# Reading a minibinder interface on RidA

## The target and its site

Our target was RidA from Hyphomicrobiales, an enamine deaminase of a family that clears reactive metabolic intermediates. The site combined a short helix, an early loop bearing histidine and proline, and a later loop bearing glutamine.

Here is the target: MMPVDYLKPKGMHQNPAFTQALVVPAGSRLVMIGGQNSVDSDGKLVDGDLGVQTTQALANLKLCLDAAGADIDDLVKVTIYIDGDLDIMPGFQSWVKFAGQPTNPPIVTVLKVLALGRPGVLVEIEATAVLPS

And here is the starting binder, 72 residues long: SLEEKIEFLRKYKEGMREWYEDEIEYDKERLKKSGDKRERKRLKRAISDLKRMNEFYQEFDQEQIEELEAQL

Folding the sequences together gives this model.
Amino acid sequence: MMPVDYLKPKGMHQNPAFTQALVVPAGSRLVMIGGQNSVDSDGKLVDGDLGVQTTQALANLKLCLDAAGADIDDLVKVTIYIDGDLDIMPGFQSWVKFAGQPTNPPIVTVLKVLALGRPGVLVEIEATAVLPS
Amino acid sequence: SLEEKIEFLRKYKEGMREWYEDEIEYDKERLKKSGDKRERKRLKRAISDLKRMNEFYQEFDQEQIEELEAQL
Repeated sequence: MMPVDYLKPKGMHQNPAFTQALVVPAGSRLVMIGGQNSVDSDGKLVDGDLGVQTTQALANLKLCLDAAGADIDDLVKVTIYIDGDLDIMPGFQSWVKFAGQPTNPPIVTVLKVLALGRPGVLVEIEATAVLPS
Repeated sequence: SLEEKIEFLRKYKEGMREWYEDEIEYDKERLKKSGDKRERKRLKRAISDLKRMNEFYQEFDQEQIEELEAQL
């Protein structure tokens, strides 16, 4: 059985918090996680700043992982969309606390956008995890 | 082992510091050469964010290291 191959491409500067590229072996199961925002179990937006909303979005991401039988360490790719008018630090801090210091970090993309699709949403996070067959 | 986990975190923390310091220095050099008002504003913001992110990682990683060292 082949594990995910986390690449360290020659000529690229290494950051311990994210992976530049990886290869998912044939036969793996992909856990495709749709965009998570700060909506709670009642379908209501959790009111608050970027830190509060990021924490809720990450909690929702964790629920998706749990439903698949996956863990945070199984994440291979995360894309984070943030309202561009905001100080990013509260959301960044929430992410760091969630992610920890994994030996094999995911691919991470962060984008500042003009607006998210739902009024009042300050952050949206989509992700992919990989499980063995 | 506990010692191996501590050593991993020390290397993690140092790698983060090195990466952020290199990024900050690169943006500082770009700022010295930039005459465009909008570009200069973006670079100053980016440098500030990188410094704050680096400070947070250093503190966060150090707290985890100290927590584990207390268990030795």

All the structures and binding changes we will discuss were computed; none was measured.

The binder's first helix lay along the target loops at His13 to Phe18 and Gln101 to Thr103. Its second mainly faced the target helix, Ile88 to Lys97. Each trial was compared with the best design so far, the parent sequence. Swaps always name binder residues, and the partners they touch belong to the target.

## The histidine–proline loop and its surroundings

We begin with Gly15Leu, where the binder's glycine only grazed target Pro16. With this swap in the parent sequence, predicted binding was essentially unchanged. Leucine did settle against Pro16, but an extra contact need not bring a gain, and the glycine stayed.

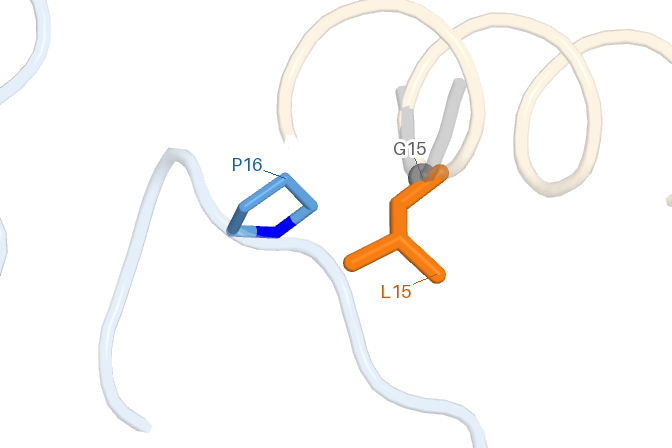
Gly15Leu beside target Pro16, with the old side chain in gray, the new one in orange and target residues in blue. Each close-up shows one of several predicted models, with close polar atoms joined by dashes; the text goes by what most predictions agree on, which may be fewer bonds.

The next trial was Tyr12Asn/Tyr20Thr/Gln64His. Tyr12 rested on target Pro16 and Gln101, Tyr20 brushed Asn15 and Phe92, and Gln64 just reached Gln101. One would expect this variant to bind about as tightly as the parent. Asn12 kept only Pro16 and Thr20 had no lasting partner, but His64 hydrogen-bonded to Gln101 and neighbouring residues found new contacts. Gains may have offset losses; the parent was retained.

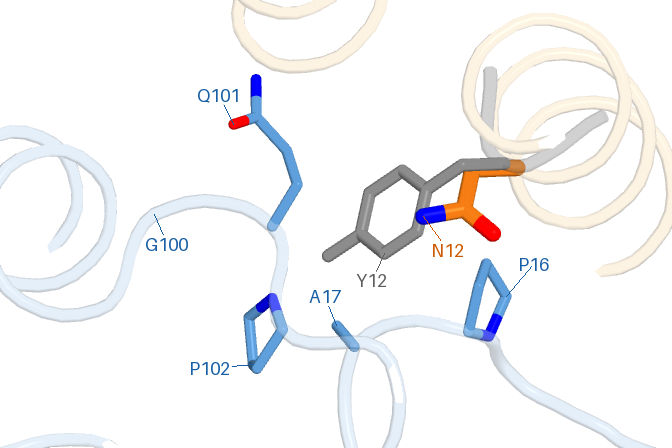
Tyr12Asn near target Pro16, Ala17 and Gln101.

Then came Trp19Leu/Arg52Ile/Tyr57Met. Trp19 covered target His13, Asn15 and Phe18; Arg52 formed a salt bridge with Asp87 and leaned on Met89; Tyr57 met Phe92 and Val96. Computationally, this binder compared unfavorably with the parent. Met57 preserved its partners, but Leu19 exchanged His13 and Phe18 for Pro16, and Ile52 could not pair with Asp87. Losing either the broad ring or the charge could explain the result.

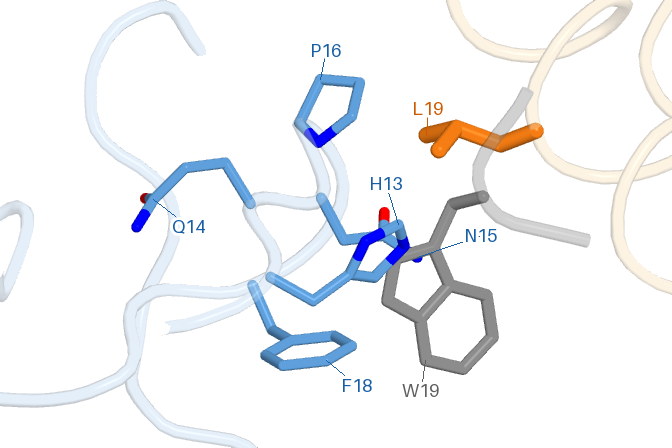
Trp19Leu near target His13, Asn15, Pro16 and Phe18.

Trp19Phe/Arg52Ala/Asp61Ser revisited that tryptophan and arginine, along with an aspartate hydrogen-bonded to target Gln101. The variant was predicted to bind less avidly than the parent. Phe19 reached His13 and Asn15 but missed Phe18, Ala52 kept Met89 without the salt bridge, and Ser61 hardly met Gln101. Each swap gave something up, so we cannot single one out.

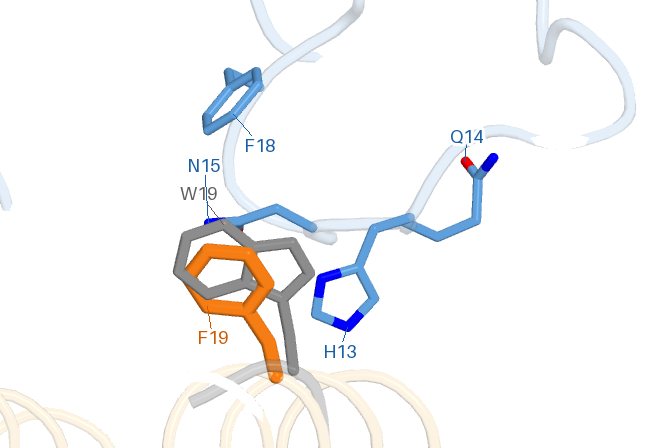
Trp19Phe near target His13, Asn15 and Phe18.

Phe8Met/Tyr12Phe/Phe56Arg changed three aromatics. Phe8 lay against target Gln101 and Thr103, Tyr12 against Pro16 and Gln101, and Phe56 across Phe92, Gln93 and Val96. When these swaps entered the parent, predicted binding was greatly weakened. No reliable bound arrangement emerged, leaving no contacts to interpret. A charged arginine on that largely nonpolar patch is a plausible cause, but it was not tested alone.

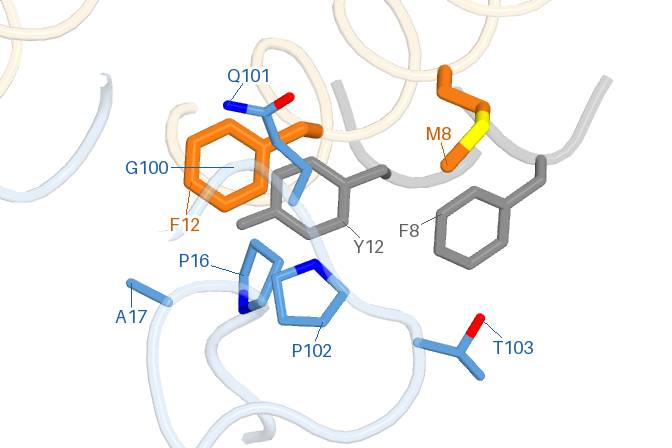
Tyr12Phe and Phe8Met near target Pro16, Gln101 and Thr103.

## Between the proline and the glutamine

Met16Thr shortened a binder side chain that touched target Pro16 and Ala17. One would expect this variant to bind more tightly than the parent. Threonine kept Pro16, while binder Tyr12 and Tyr57 both gained contact with Ala17. The smaller residue perhaps let its neighbours close in. This design became the parent sequence.

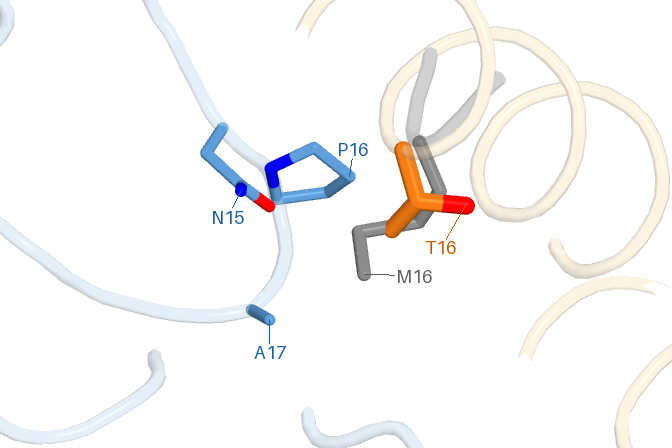
Met16Thr near target Asn15, Pro16 and Ala17.

Thr16Gln then replaced that threonine, still resting on target Pro16. Computationally, the variant bound less favorably than its parent. Glutamine also touched Pro16, but both tyrosines lost Ala17. Since methionine and glutamine are both long, compactness seems a better explanation for threonine's advantage than polarity. Thr16 stayed.

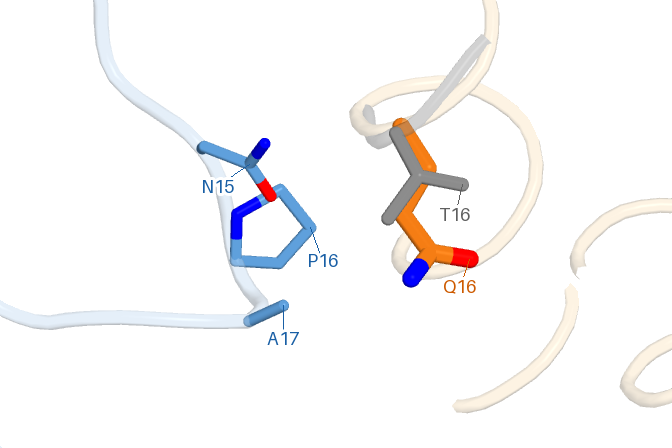
Thr16Gln near target Asn15, Pro16 and Ala17.

Next was Phe8His/Tyr12Phe/Tyr57Gln. Phe8 touched target Gln101 and Thr103; Tyr12 touched Pro16, Ala17 and Gln101; Tyr57 touched Ala17, Phe92 and Val96. This variant was predicted to bind more avidly than the parent. His8 kept Thr103 and hydrogen-bonded to the backbone of Gln101, Phe12 added Pro102, and Gln57 retained only Val96. A polar ring suits exposed backbone, and a nonpolar ring suits prolines, though no swap can claim the credit alone. All three were carried into the new parent.

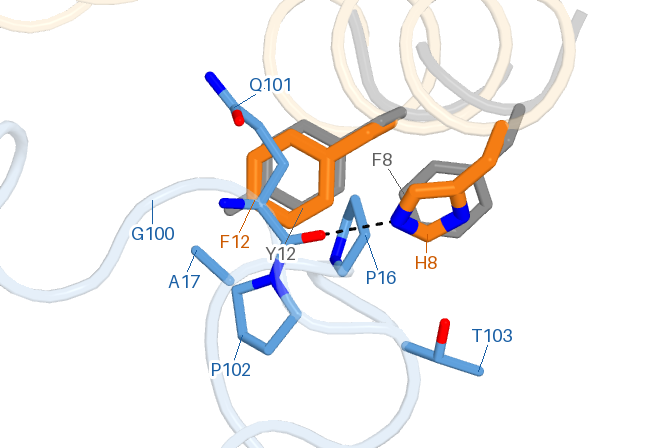
Tyr12Phe and Phe8His near target Pro16, Ala17, Gln101, Pro102 and Thr103.

In Phe12Met/Trp19Gln/Met53Leu, the outgoing residues were the phenylalanine spanning both target loops, the tryptophan over His13, Asn15 and Phe18, and a methionine now against Met89 and Phe92. With these swaps, modelled binding fell far below the parent's. Met12 traded Gln101 and Pro102 for Pro105, Gln19 kept only Phe18, and binder Asp22 lost its hydrogen bond to His13. Leu53 added Ile88, so the loosened hold on the loops seems the likelier explanation.

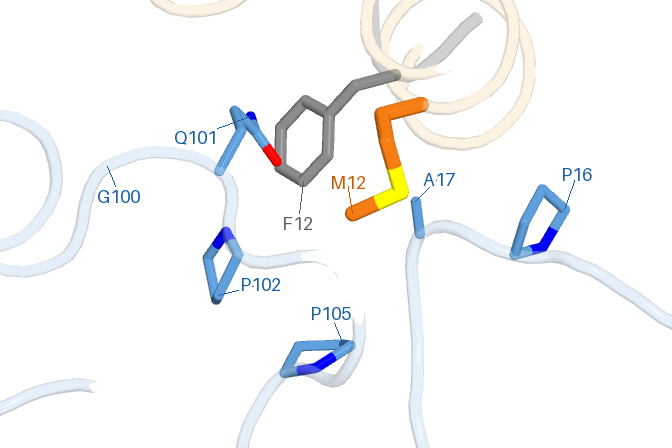
Phe12Met near target Pro16, Ala17, Gln101, Pro102 and Pro105.

## The target helix and the loops alongside

Arg52Met/Phe56Asn/Phe60Glu addressed the target helix. Arg52 paired with target Asp87, Phe56 covered Phe92, Gln93 and Val96, and Phe60 lay against Val96 and Lys97. One would expect far weaker binding than the parent's. Met52 lost the salt bridge and Asn56 lost Val96, although Glu60 formed a new salt bridge with Lys97. An exposed charge pair probably could not repay the loss of both rings and the original pair.

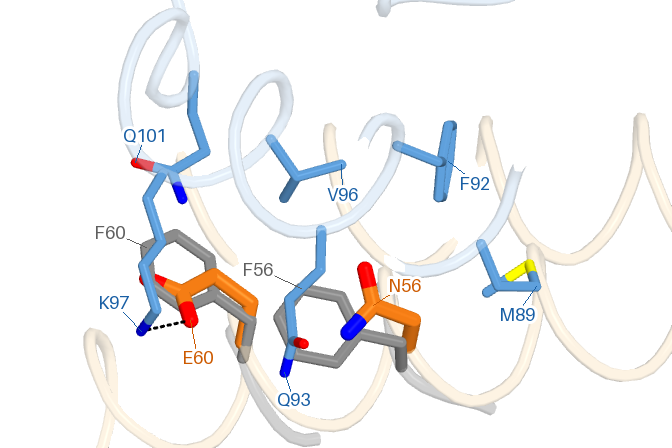
Phe56Asn and Phe60Glu near target Phe92, Gln93, Val96 and Lys97.

Glu23Ala trimmed a binder glutamate that only skimmed target His13. Computationally, the variant bound comparably to the parent. Alanine made no persistent contact, suggesting that this peripheral position contributed little. The parent stood.

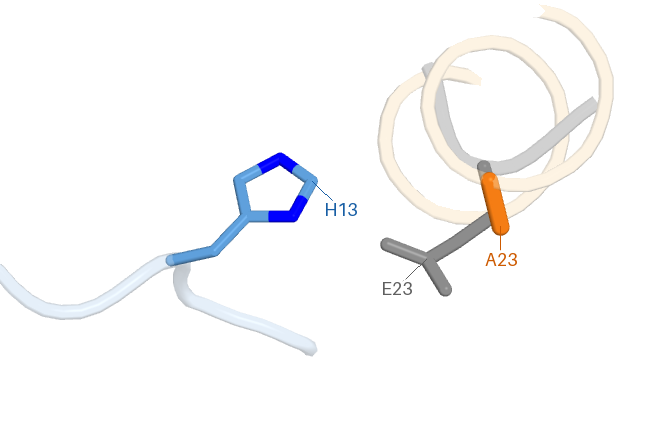
Glu23Ala beside target His13.

In Trp19Glu/Asp22Gln/Gln57Ile, Trp19 had covered target His13, Asn15 and Phe18, Asp22 had hydrogen-bonded to His13, and Gln57 had touched Val96. The variant was expected to bind less avidly than the parent. Glu19 took over the hydrogen bond to His13 but missed Phe18, Gln22 scarcely reached His13, and Ile57 kept Val96. Relocating the bond apparently did not replace the tryptophan and aspartate together.

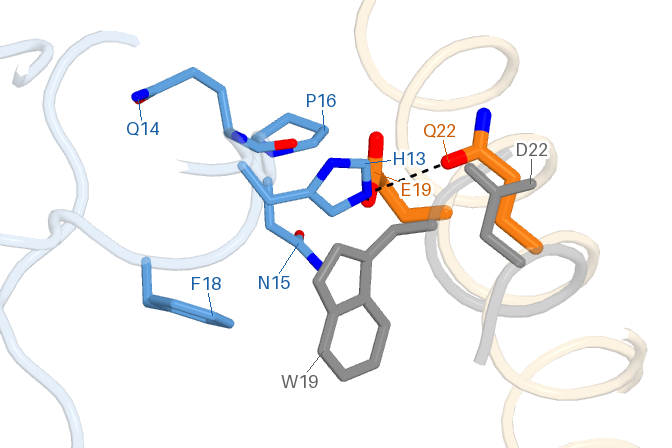
Trp19Glu and Asp22Gln near target His13, Asn15 and Phe18.

Phe12Leu changed only the binder ring touching target Pro16, Ala17, Gln101 and Pro102. When it was introduced into the parent, predicted binding weakened sharply. Leucine lost Ala17 and Pro102, and binder Trp19 lost Phe18, despite a new hydrogen bond from binder His8 to the Pro102 backbone. A flat ring probably spanned these loops better than a branched chain. Still, asparagine had been tolerated here among different neighbours, so that preference may depend on context.

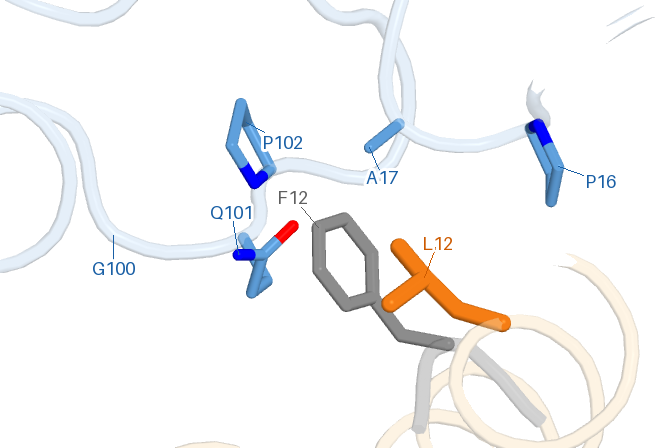
Phe12Leu near target Pro16, Ala17, Gln101 and Pro102.

## The nonpolar patch and its edges

Asp22Met/Glu23Val/Phe60Ala replaced the aspartate bonded to target His13, the glutamate skimming it, and the ring against Val96 and Lys97. One would expect this variant to bind more weakly than the parent. Met22 touched His13 without the hydrogen bond, Val23 had no stable partner, and Ala60 only grazed Val96. Because position 23 had tolerated alanine, the other two swaps are the stronger suspects.

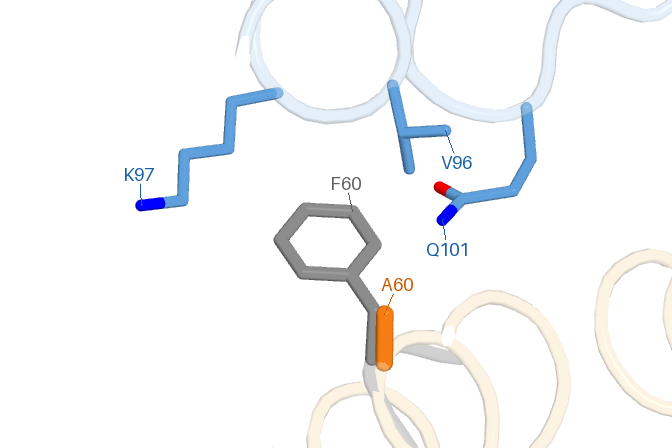
Phe60Ala near target Val96, Lys97 and Gln101.

Then came Trp19Thr/Tyr20Met/Met53Ile. Trp19 spanned target His13, Asn15 and Phe18, Tyr20 brushed Phe92, and Met53 met Met89 and Phe92. Computationally, this binder fared far worse than the parent. Thr19 gained a hydrogen bond to the Gln14 backbone but lost Phe18, Met20 brushed Asn15, and Ile53 exchanged Met89 for Ile88. Reduced coverage of the loop may have mattered, as may branching at position 53.

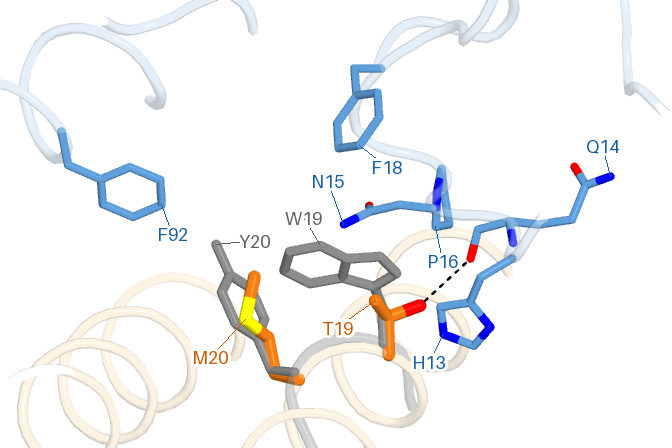
Trp19Thr and Tyr20Met near target His13, Gln14, Asn15, Phe18 and Phe92.

Met53Val isolated the binder methionine lying against target Met89 and Phe92. The variant was predicted to bind less avidly than the parent. Valine reached only Phe92. Being nonpolar was apparently not enough, and methionine's length and flexibility probably helped it fill the space.

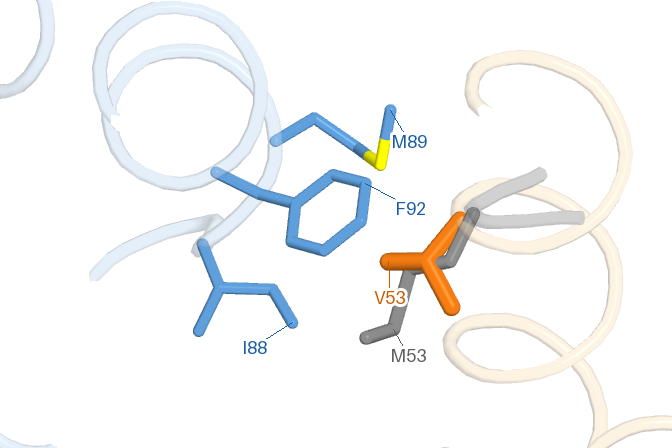
Met53Val near target Ile88, Met89 and Phe92.

Glu23Asp/Phe56Glu/Phe60Asp changed the glutamate near target His13 and the two rings covering Phe92, Gln93, Val96 and Lys97. With these swaps, modelled binding was much weaker than the parent's. Asp23 remained marginal, Glu56 lost Val96, and Asp60 lost Lys97 while hydrogen-bonding to Gln101. Binder Gln57 also lost Val96. Carboxylates are costly to strip of water, which probably made them poor covers for this patch.

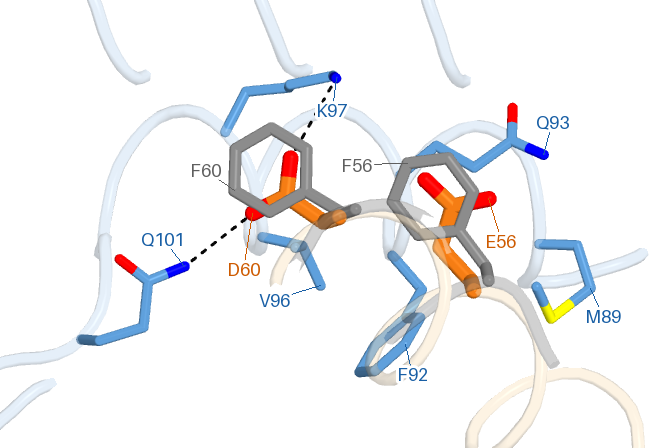
Phe56Glu and Phe60Asp near target Phe92, Gln93, Val96, Lys97 and Gln101.

In Leu9Ile/Asp22Val/Arg52Phe, Leu9 had rested on target Gln101, Asp22 had bonded to His13, and Arg52 had paired with Asp87 and touched Met89. One would expect far weaker binding than the parent's. The variant could not be placed on the target with confidence, so contacts offer no explanation. Removing polar anchors from both helices is one possibility.

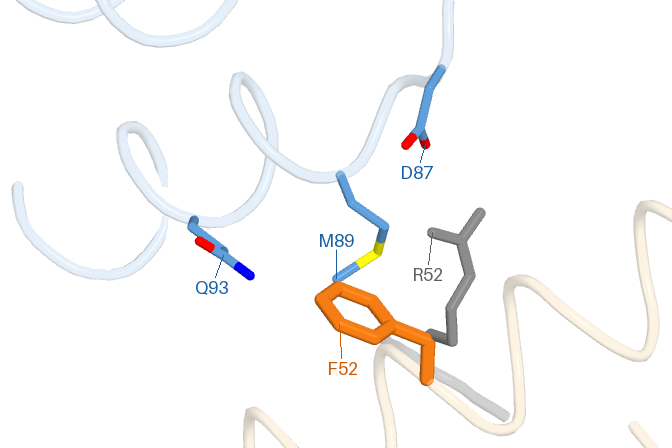
Arg52Phe near target Asp87, Met89 and Gln93, with the variant overlaid on the parent's pose.

## The whole interface

The best design carried Phe8His/Tyr12Phe/Met16Thr/Tyr57Gln. It was predicted to bind far better than the starting binder, with a confidently modelled interface.

Its sequence was: SLEEKIEHLRKFKEGTREWYEDEIEYDKERLKKSGDKRERKRLKRAISDLKRMNEFQQEFDQEQIEELEAQL

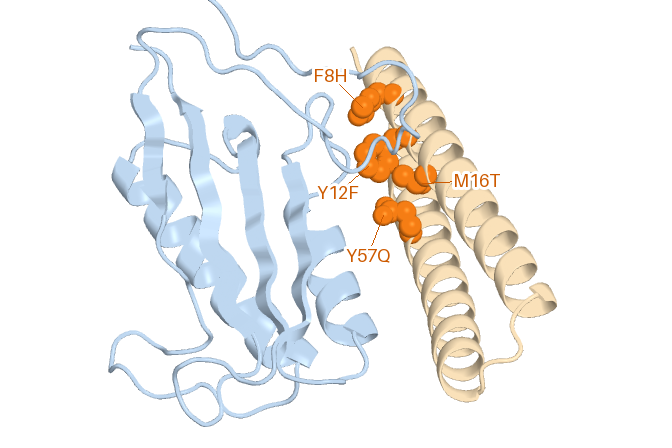
The final complex, with the target in pale blue, the binder in pale orange and side chains that differ from the start as orange spheres.

So what does this target want? Along its loops, the predictions favored a compact threonine at binder position 16, beside Pro16, and a phenylalanine at 12 reaching from Pro16 to Pro102. Both preferences had support from single swaps. His8, bonded to the Gln101 backbone, and Gln57, against Val96, were favored only as part of a group. Every variant replacing Trp19 or Asp22 had weaker predicted binding, always with other swaps present, which suggests keeping a broad ring over target His13, Asn15 and Phe18 and a hydrogen-bond partner for His13.

Along the target helix, the predictions favored a long nonpolar residue at binder position 53 and, on grouped evidence, rings at 56 and 60 over Phe92 through Lys97 and an arginine at 52 facing Asp87. At the edges, binder Asp61 bonded to Gln101. Binder Arg45, never varied, paired with Asp85 and bonded to the Leu86 backbone, though it sat near the like charge of Lys112, as binder Asp49 did near Asp87.

The swaps tried alone at binder positions 15 and 23 made little predicted difference. What the predictions argued against was lengthening position 16, shortening 53, putting leucine at 12, or trading the rings at 19, 56 and 60 for small or charged side chains, even when a new hydrogen bond or salt bridge came in return.